# Substitutions in a minibinder against a Cetobacterium glutaredoxin

The target was a glutaredoxin family protein from Cetobacterium. Its binding site combined exposed loops with a helical patch, mixing charged and hydrophobic side chains.

Target sequence: MKIILFTLPTCKYCIPAKELLNDRKDIKIINLESHEELAIKYGIRSVPTLIEERCNEFKSYVGLDQIQEFIKKNTYSKPCCKDN

Starting 79-residue minibinder: QKEKKKELIKILKELLKKYWEEKGRDHSLLYVLLKKGDKEYIPEAKELFEEIIKEIEDEEEKEELKKLFEEIIELIENN

In silico complex, binder last:
Amino acid sequence: MKIILFTLPTCKYCIPAKELLNDRKDIKIINLESHEELAIKYGIRSVPTLIEERCNEFKSYVGLDQIQEFIKKNTYSKPCCKDN
Amino acid sequence: QKEKKKELIKILKELLKKYWEEKGRDHSLLYVLLKKGDKEYIPEAKELFEEIIKEIEDEEEKEELKKLFEEIIELIENN
């Protein structure tokens, strides 16, 4: 399982999103300004958006409200499917 | 043509400013796609724009925004 926070430099709400996740070392932060292909891959329509990807499937947490719901789940990054 | 596109994107950004923020998110991805100007991203840019304007109740404002957006798209398509 991968956990990715998609951001943009001009995004007002991306700063508090990063602060909410500051203690999480298992979250990768990606700037979409130079990775537009990833926006298409994950269907990113707005920022900040957090993607939880498992075995070629993903779940989106769009905006601060949904990112807070992700945090309430207390989910951490894990190897895909099995520890193989 | 590039300067005209940049100016039109700036105007679109100002006109959409009051619709950019929605409960802890914004739609700045639209600007990134329009500034890059790759034709392959036009379908995505259209989807993003439609999502922003669909909640606008003023049909005259919505039509004005659509005309501006289509002018930008034409500049990308003709580049």
């Amino acid at each position: 399982m991968k956990i990715i926070l998609f951001t943009l430099p001009t995004c007002k709400y991306c700063i508090p999103a990063k602060e909410l996740l500051n203690d999480r070392k298992d979250i990768k932060i990606i700037n979409l300004e130079s990775h537009e292909e990833l926006a298409i891959k994950y269907g990113i329509r707005s920022v900040p958006t957090l993607i939880e990807e498992r075995c070629n499937e993903f779940k989106s947490y769009v905006g601060l409200d949904q990112i807070q719901e992700f945090i309430k789940k207390n989910t951490y990054s894990k190897p895909c499917c099995k520890d193989n | 043509q590039k300067e005209k596109k940049k100016e039109l994107i700036k105007i679109l950004k100002e006109l959409l400013k009051k619709y950019w923020e929605e409960k802890g998110r914004d739609h700045s991805l639209l600007y990134v796609l329009l500034k890059k100007g790759d034709k392959e991203y036009i379908p995505e840019a259209k989807e993003l724009f439609e999502e922003i304007i669909k909640e606008i109740e003023d049909e005259e404002e919505k039509e004005e925004l659509k005309k501006l957006f289509e002018e930008i798209i034409e500049l990308i398509e003709n580049n």

All structures and binding changes here were computed, not measured. Each step was compared with the baseline, the best design up to that point.

## Step 1: E21Q, R25L

Binder Glu21 formed a salt bridge with target Lys12 and a hydrogen bond with Tyr13, while binder Arg25 hydrogen-bonded to target Ser46. With both replaced, predicted affinity was much lower. No reliable pose emerged, possibly because those polar contacts had positioned the loop.

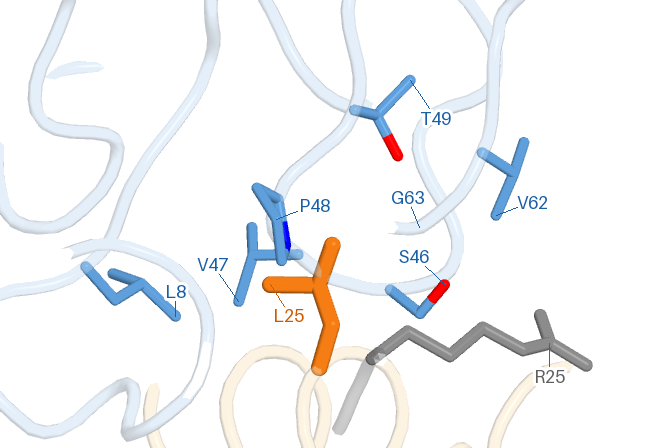
R25L overlaid on the earlier pose, with the old side chain gray, the new one orange, and target residues including Ser46 and Val62 blue. Only one of the repeated predictions is pictured each time, with dashes for its possible hydrogen bonds; the text goes by what most predictions agree on, which may be fewer bonds.

## Step 2: E21G, R25H, L48F, E51R

The same loop positions changed alongside binder Leu48 and Glu51, which both contacted target Arg45. Computed binding went down sharply, leaving no dependable pose. An arginine facing Arg45 could have turned attraction into repulsion.

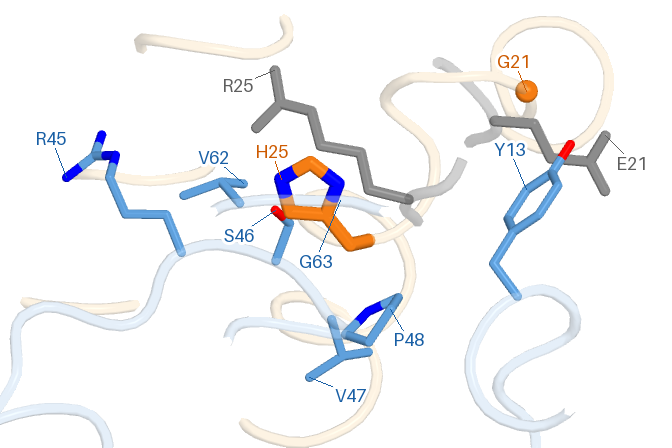
R25H and E21G overlaid on the earlier pose, near target Tyr13 and Ser46.

## Step 3: L29Y, Y41R

Binder Leu29 nestled against target Ala39, Ile44 and Arg45, and binder Tyr41 against target Glu36 and Ile40. The variant was a poorer predicted binder. Its placement was uncertain, but tyrosine may have been too bulky for leucine's space.

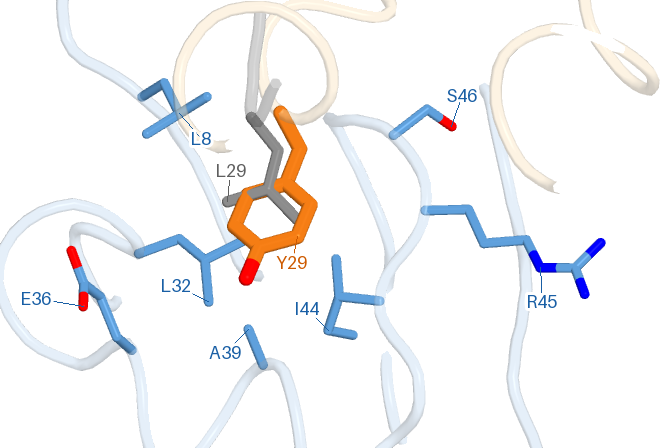
L29Y among target Leu8, Ala39 and Ile44.

## Step 4: K36Y, Y41H, E47Y, E51Y

Binder Lys36 and Tyr41 met target Glu36, while binder Glu47 and Glu51 paired with target Arg45. Replacing them was predicted to destabilize the complex greatly. No clear pose remained, plausibly because the neutral rings could not maintain the salt bridges.

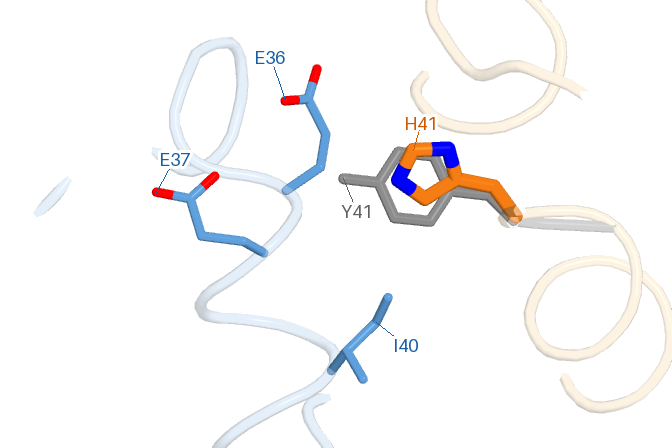
Y41H overlaid on the earlier pose, beside target Glu36 and Ile40.

## Step 5: R25I

Binder Arg25, the partner of target Ser46, changed alone. Predicted affinity was lower, and the pose was unresolved. A short, beta-branched side chain may have fitted this loop poorly or lacked the necessary reach.

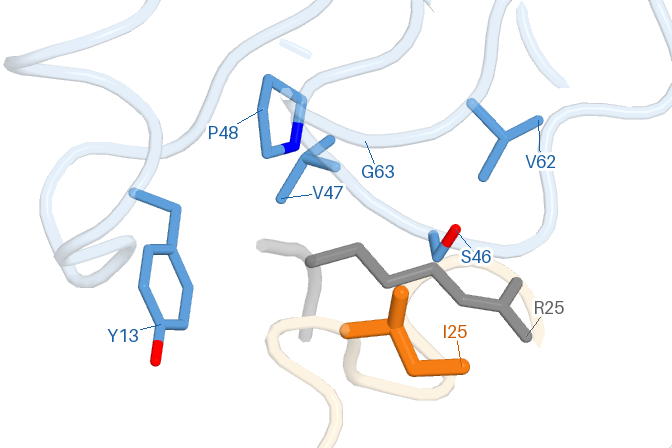
R25I near target Ser46 and Val62.

## Step 6: V32I, K36Y, Y41F, E51V

Binder Val32 touched target Leu8, binder Lys36 and Tyr41 touched target Glu36, and binder Glu51 paired with target Arg45. This combination was expected to be a much weaker binder. It could not be placed reliably, and lost charge pairing was again a possible cause.

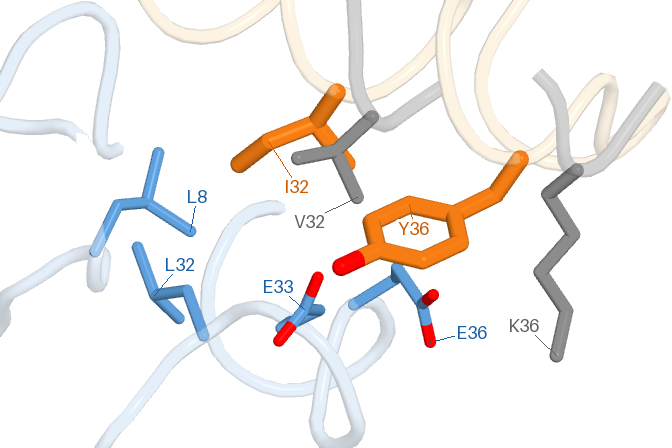
V32I and K36Y overlaid on the earlier pose, near target Leu8 and Glu36.

## Step 7: E44F

Glu44, in the binder's third helix, only grazed target Ile44. With phenylalanine there, computed binding went up, and E44F entered the baseline. The ring lay against target Ala39 and Ile40, probably burying a hydrophobic patch that a carboxylate suited poorly.

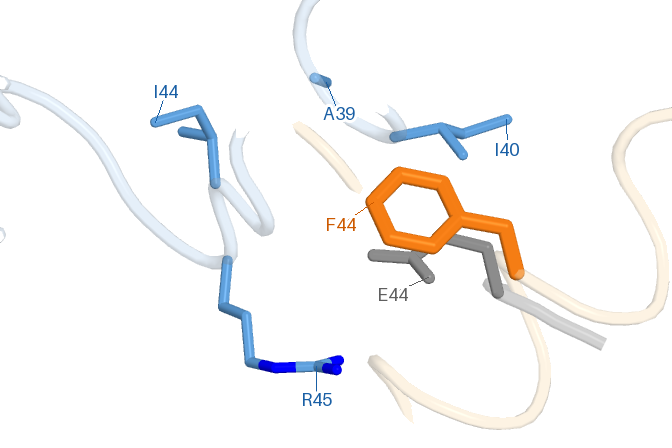
E44F beside target Ala39, Ile40 and Ile44.

## Step 8: L33R, E47V

Binder Leu33 rested against target Glu36, and binder Glu47 formed a salt bridge with target Arg45. The result was a much poorer predicted binder with no settled pose. Any attraction between the new arginine and Glu36 apparently failed to compensate for the contacts given up.

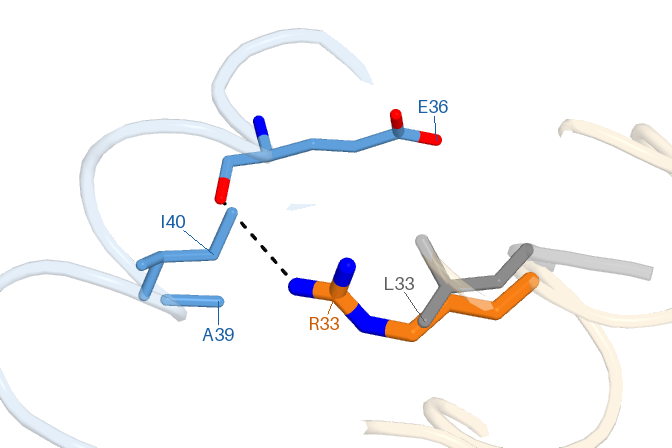
L33R near target Glu36 and Ile40.

## Step 9: D26K, L29F, K36Q, L48F

Binder Asp26 shared a backbone hydrogen bond with target Val47. Binder Leu29, Lys36 and Leu48 contacted target Leu32, Glu36 and Arg45, respectively. Predicted affinity was far lower after the substitutions. Without a trustworthy pose, crowding by the rings and altered charges remained only candidate explanations.

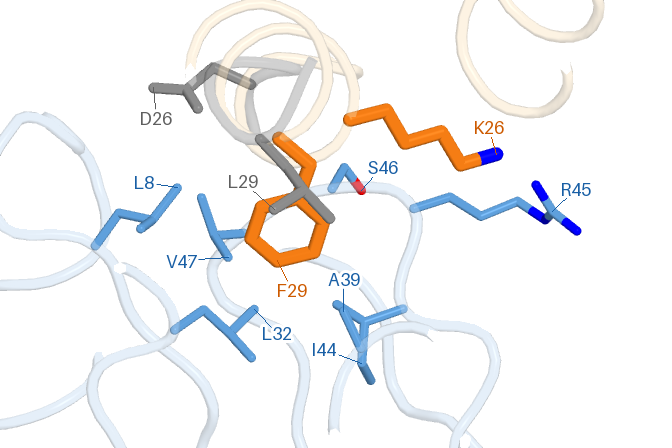
L29F and D26K overlaid on the earlier pose, near target Leu32 and Val47.

## Step 10: L33N, Y41F

Binder Leu33 and Tyr41 both leaned on target Glu36, with the tyrosine also reaching Ile40. Computed binding dropped steeply, and the pose became uncertain. The loss of leucine's nonpolar surface, tyrosine's hydroxyl or both may have been responsible.

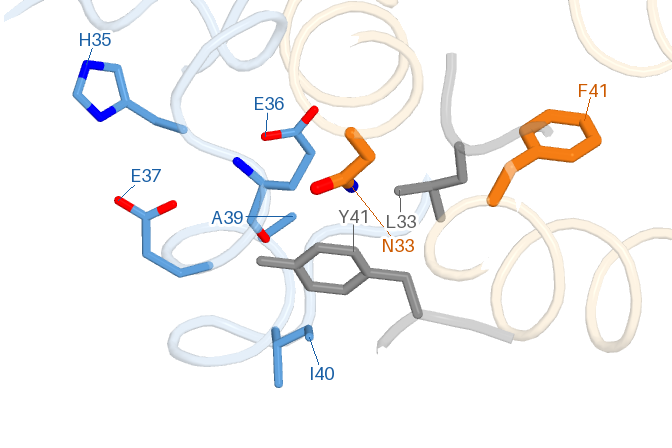
Y41F and L33N overlaid on the earlier pose, beside target Glu36 and Ile40.

## Step 11: E21V, G24W, F44V, L48D

Binder Gly24 made a backbone hydrogen bond with target Leu64, while binder Glu21, Phe44 and Leu48 met target Tyr13, the Ala39/Ile40 patch and Arg45, respectively. These substitutions were predicted to destabilize the complex severely. No pose was convincing, though tryptophan might have distorted a turn that relied on glycine's flexibility.

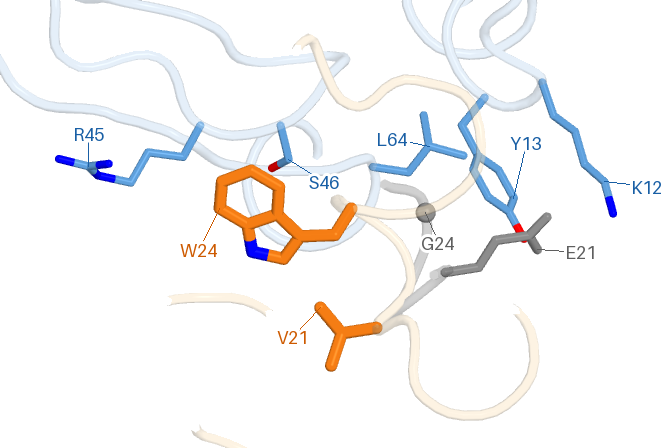
G24W and E21V overlaid on the earlier pose, near target Tyr13 and Leu64.

## Step 12: V32Y, K36R, E51D, K66R

Binder Val32, Lys36 and Glu51 touched target Leu8, Glu36 and Arg45, respectively, while binder Lys66 had no consistent partner. Predicted affinity was higher, and all four substitutions were carried forward.

Tyr32 kept the Leu8 contact, reached target Glu33, and hydrogen-bonded to target Glu36 and the Ser34 backbone. Binder Arg36 and Asp51 formed salt bridges with target Glu36 and Arg45. Elsewhere, binder Ser28 engaged target Thr10 and Cys11, and binder Leu29 reached Leu8, although binder Glu21 stopped resting against target Tyr13. Tyrosine's combination of ring and hydroxyl probably suited this mixed surface, but its contribution was not isolated.

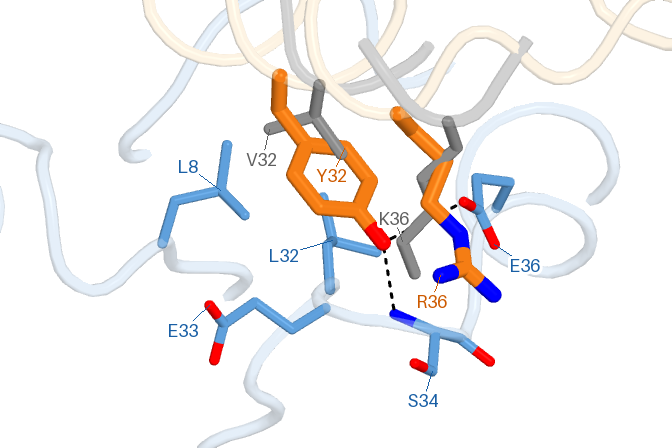
V32Y and K36R beside target Leu8, Glu33, Ser34 and Glu36.

## Step 13: Q1S, I11E, R25Y, E61I

Of these binder residues, only Arg25 consistently touched the target, by then at Ser46 and Val62. The variant was expected to be a stronger binder and became the baseline.

Tyr25 retained those contacts and added target Gly63. Binder Glu22 also gained a salt bridge with target Lys12, plus packing and a hydrogen bond with Tyr13. A long aromatic side chain may have covered this surface better than the leucine, histidine or isoleucine tried earlier, though the accompanying substitutions could have contributed.

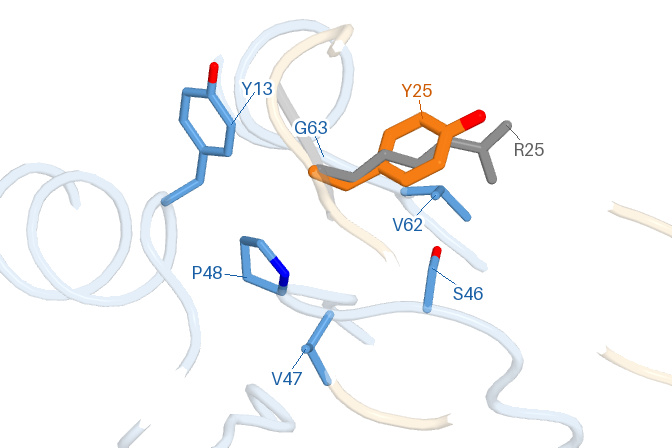
R25Y beside target Ser46, Val62 and Gly63.

## Step 14: E22A, G24A, L29M, Y32L

In the binder's loop, Glu22 held target Lys12 and Tyr13, and Gly24 bonded to target Leu64. In its second helix, Leu29 and Tyr32 both touched target Leu8, among other residues. Computed binding went far down, with no credible pose. Removing the polar groups of Glu22 and Tyr32 likely contributed.

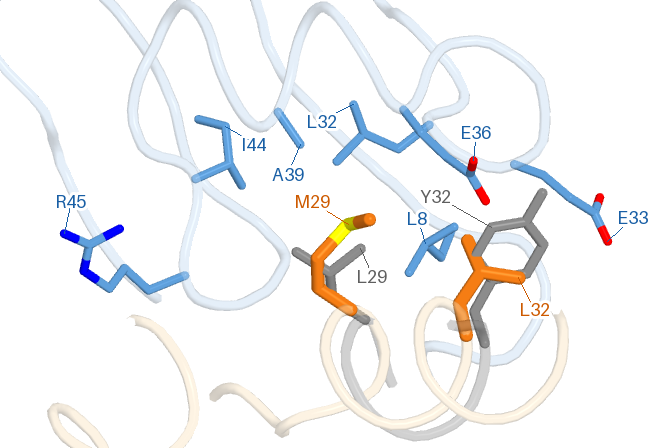
L29M and Y32L near target Leu8, Glu36 and Ile44.

## Step 15: E3R, L48I

Binder Glu3 had no lasting target contact, and binder Leu48 lay against target Arg45. The pair was predicted to stabilize the complex and was kept. Ile48 still touched Arg45 and Arg3 found no steady partner, so the contacts did not explain the gain.

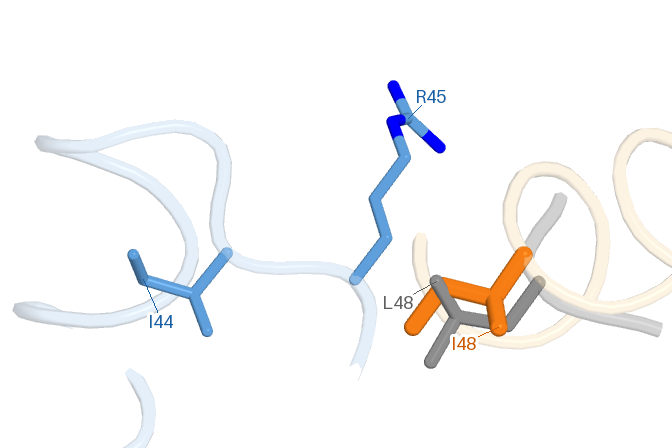
L48I beside target Ile44 and Arg45.

## Step 16: E74K

Glu74, in the binder's fourth helix, made no regular contact with the target. Predicted affinity was essentially unchanged, and the baseline stayed. Lysine also had no partner, presumably leaving the charge reversal too remote to matter.

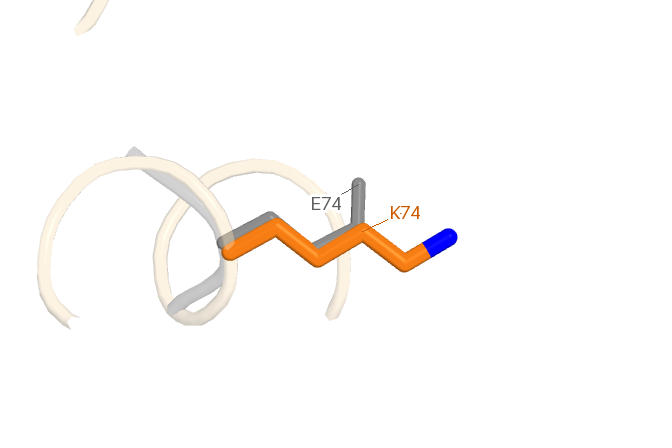
E74K, with no target residue close enough to draw.

## Step 17: S28N, F44S

Binder Ser28 hydrogen-bonded to the backbone of target Thr10 and touched Cys11, while binder Phe44 covered target Ala39 and Ile40. Changing both gave a much poorer predicted binder.

Asn28 added a hydrogen bond to Thr10 but lost Cys11, and Ser44 merely brushed Ile40. The backbone bond between binder Asp26 and target Val47 also disappeared. The extra polar contact apparently could not offset those losses.

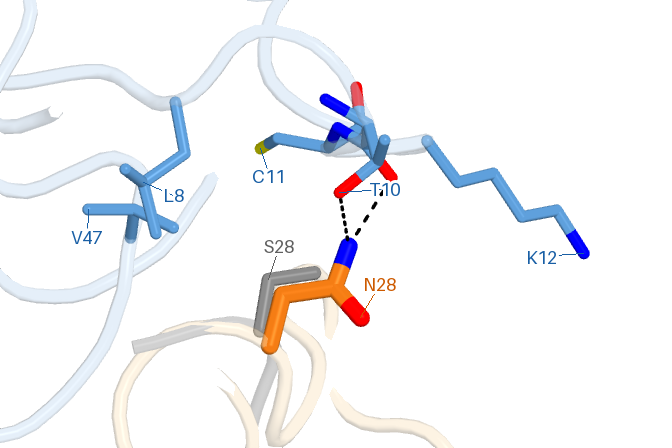
S28N near target Thr10, Cys11 and Val47.

## The final design and what the target favored

The best design came from step 15, with much higher predicted affinity than the start and a confidently modelled interface. It carried Q1S, E3R, I11E, R25Y, V32Y, K36R, E44F, L48I, E51D, E61I and K66R.

Final sequence: SKRKKKELIKELKELLKKYWEEKGYDHSLLYYLLKRGDKEYIPFAKEIFEDIIKEIEDEEIKEELRKLFEEIIELIENN

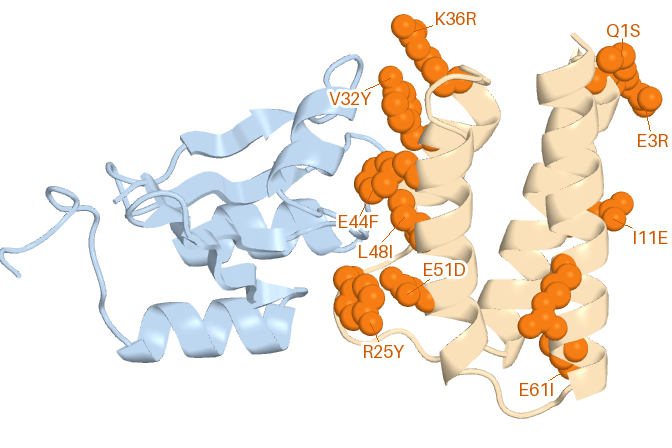
The final complex, with the target pale blue, the binder pale orange and substituted side chains as orange spheres.

The predictions favored aromatic binder residues at three places: Phe44 on target Ala39 and Ile40, Tyr32 between target Leu8 and Glu36, and Tyr25 across target Ser46, Val62 and Gly63. Only Phe44 was shown to help on its own. They also favored complementary charges, with binder Glu22 facing target Lys12, binder Arg36 facing target Glu36, and binder Glu47 and Asp51 around target Arg45.

The binder's Gly24, Asp26 and Ser28 supplied hydrogen bonds to the target backbone, while its aliphatic Leu29, Leu33 and Ile48 provided packing alongside Tyr41. The predictions disfavored isoleucine at binder position 25. They also disfavored combinations that removed salt bridges, enlarged Gly24, shrank Phe44, replaced Leu33 or Tyr41, or put rings at 29 or 48, although those grouped substitutions left the individual costs uncertain.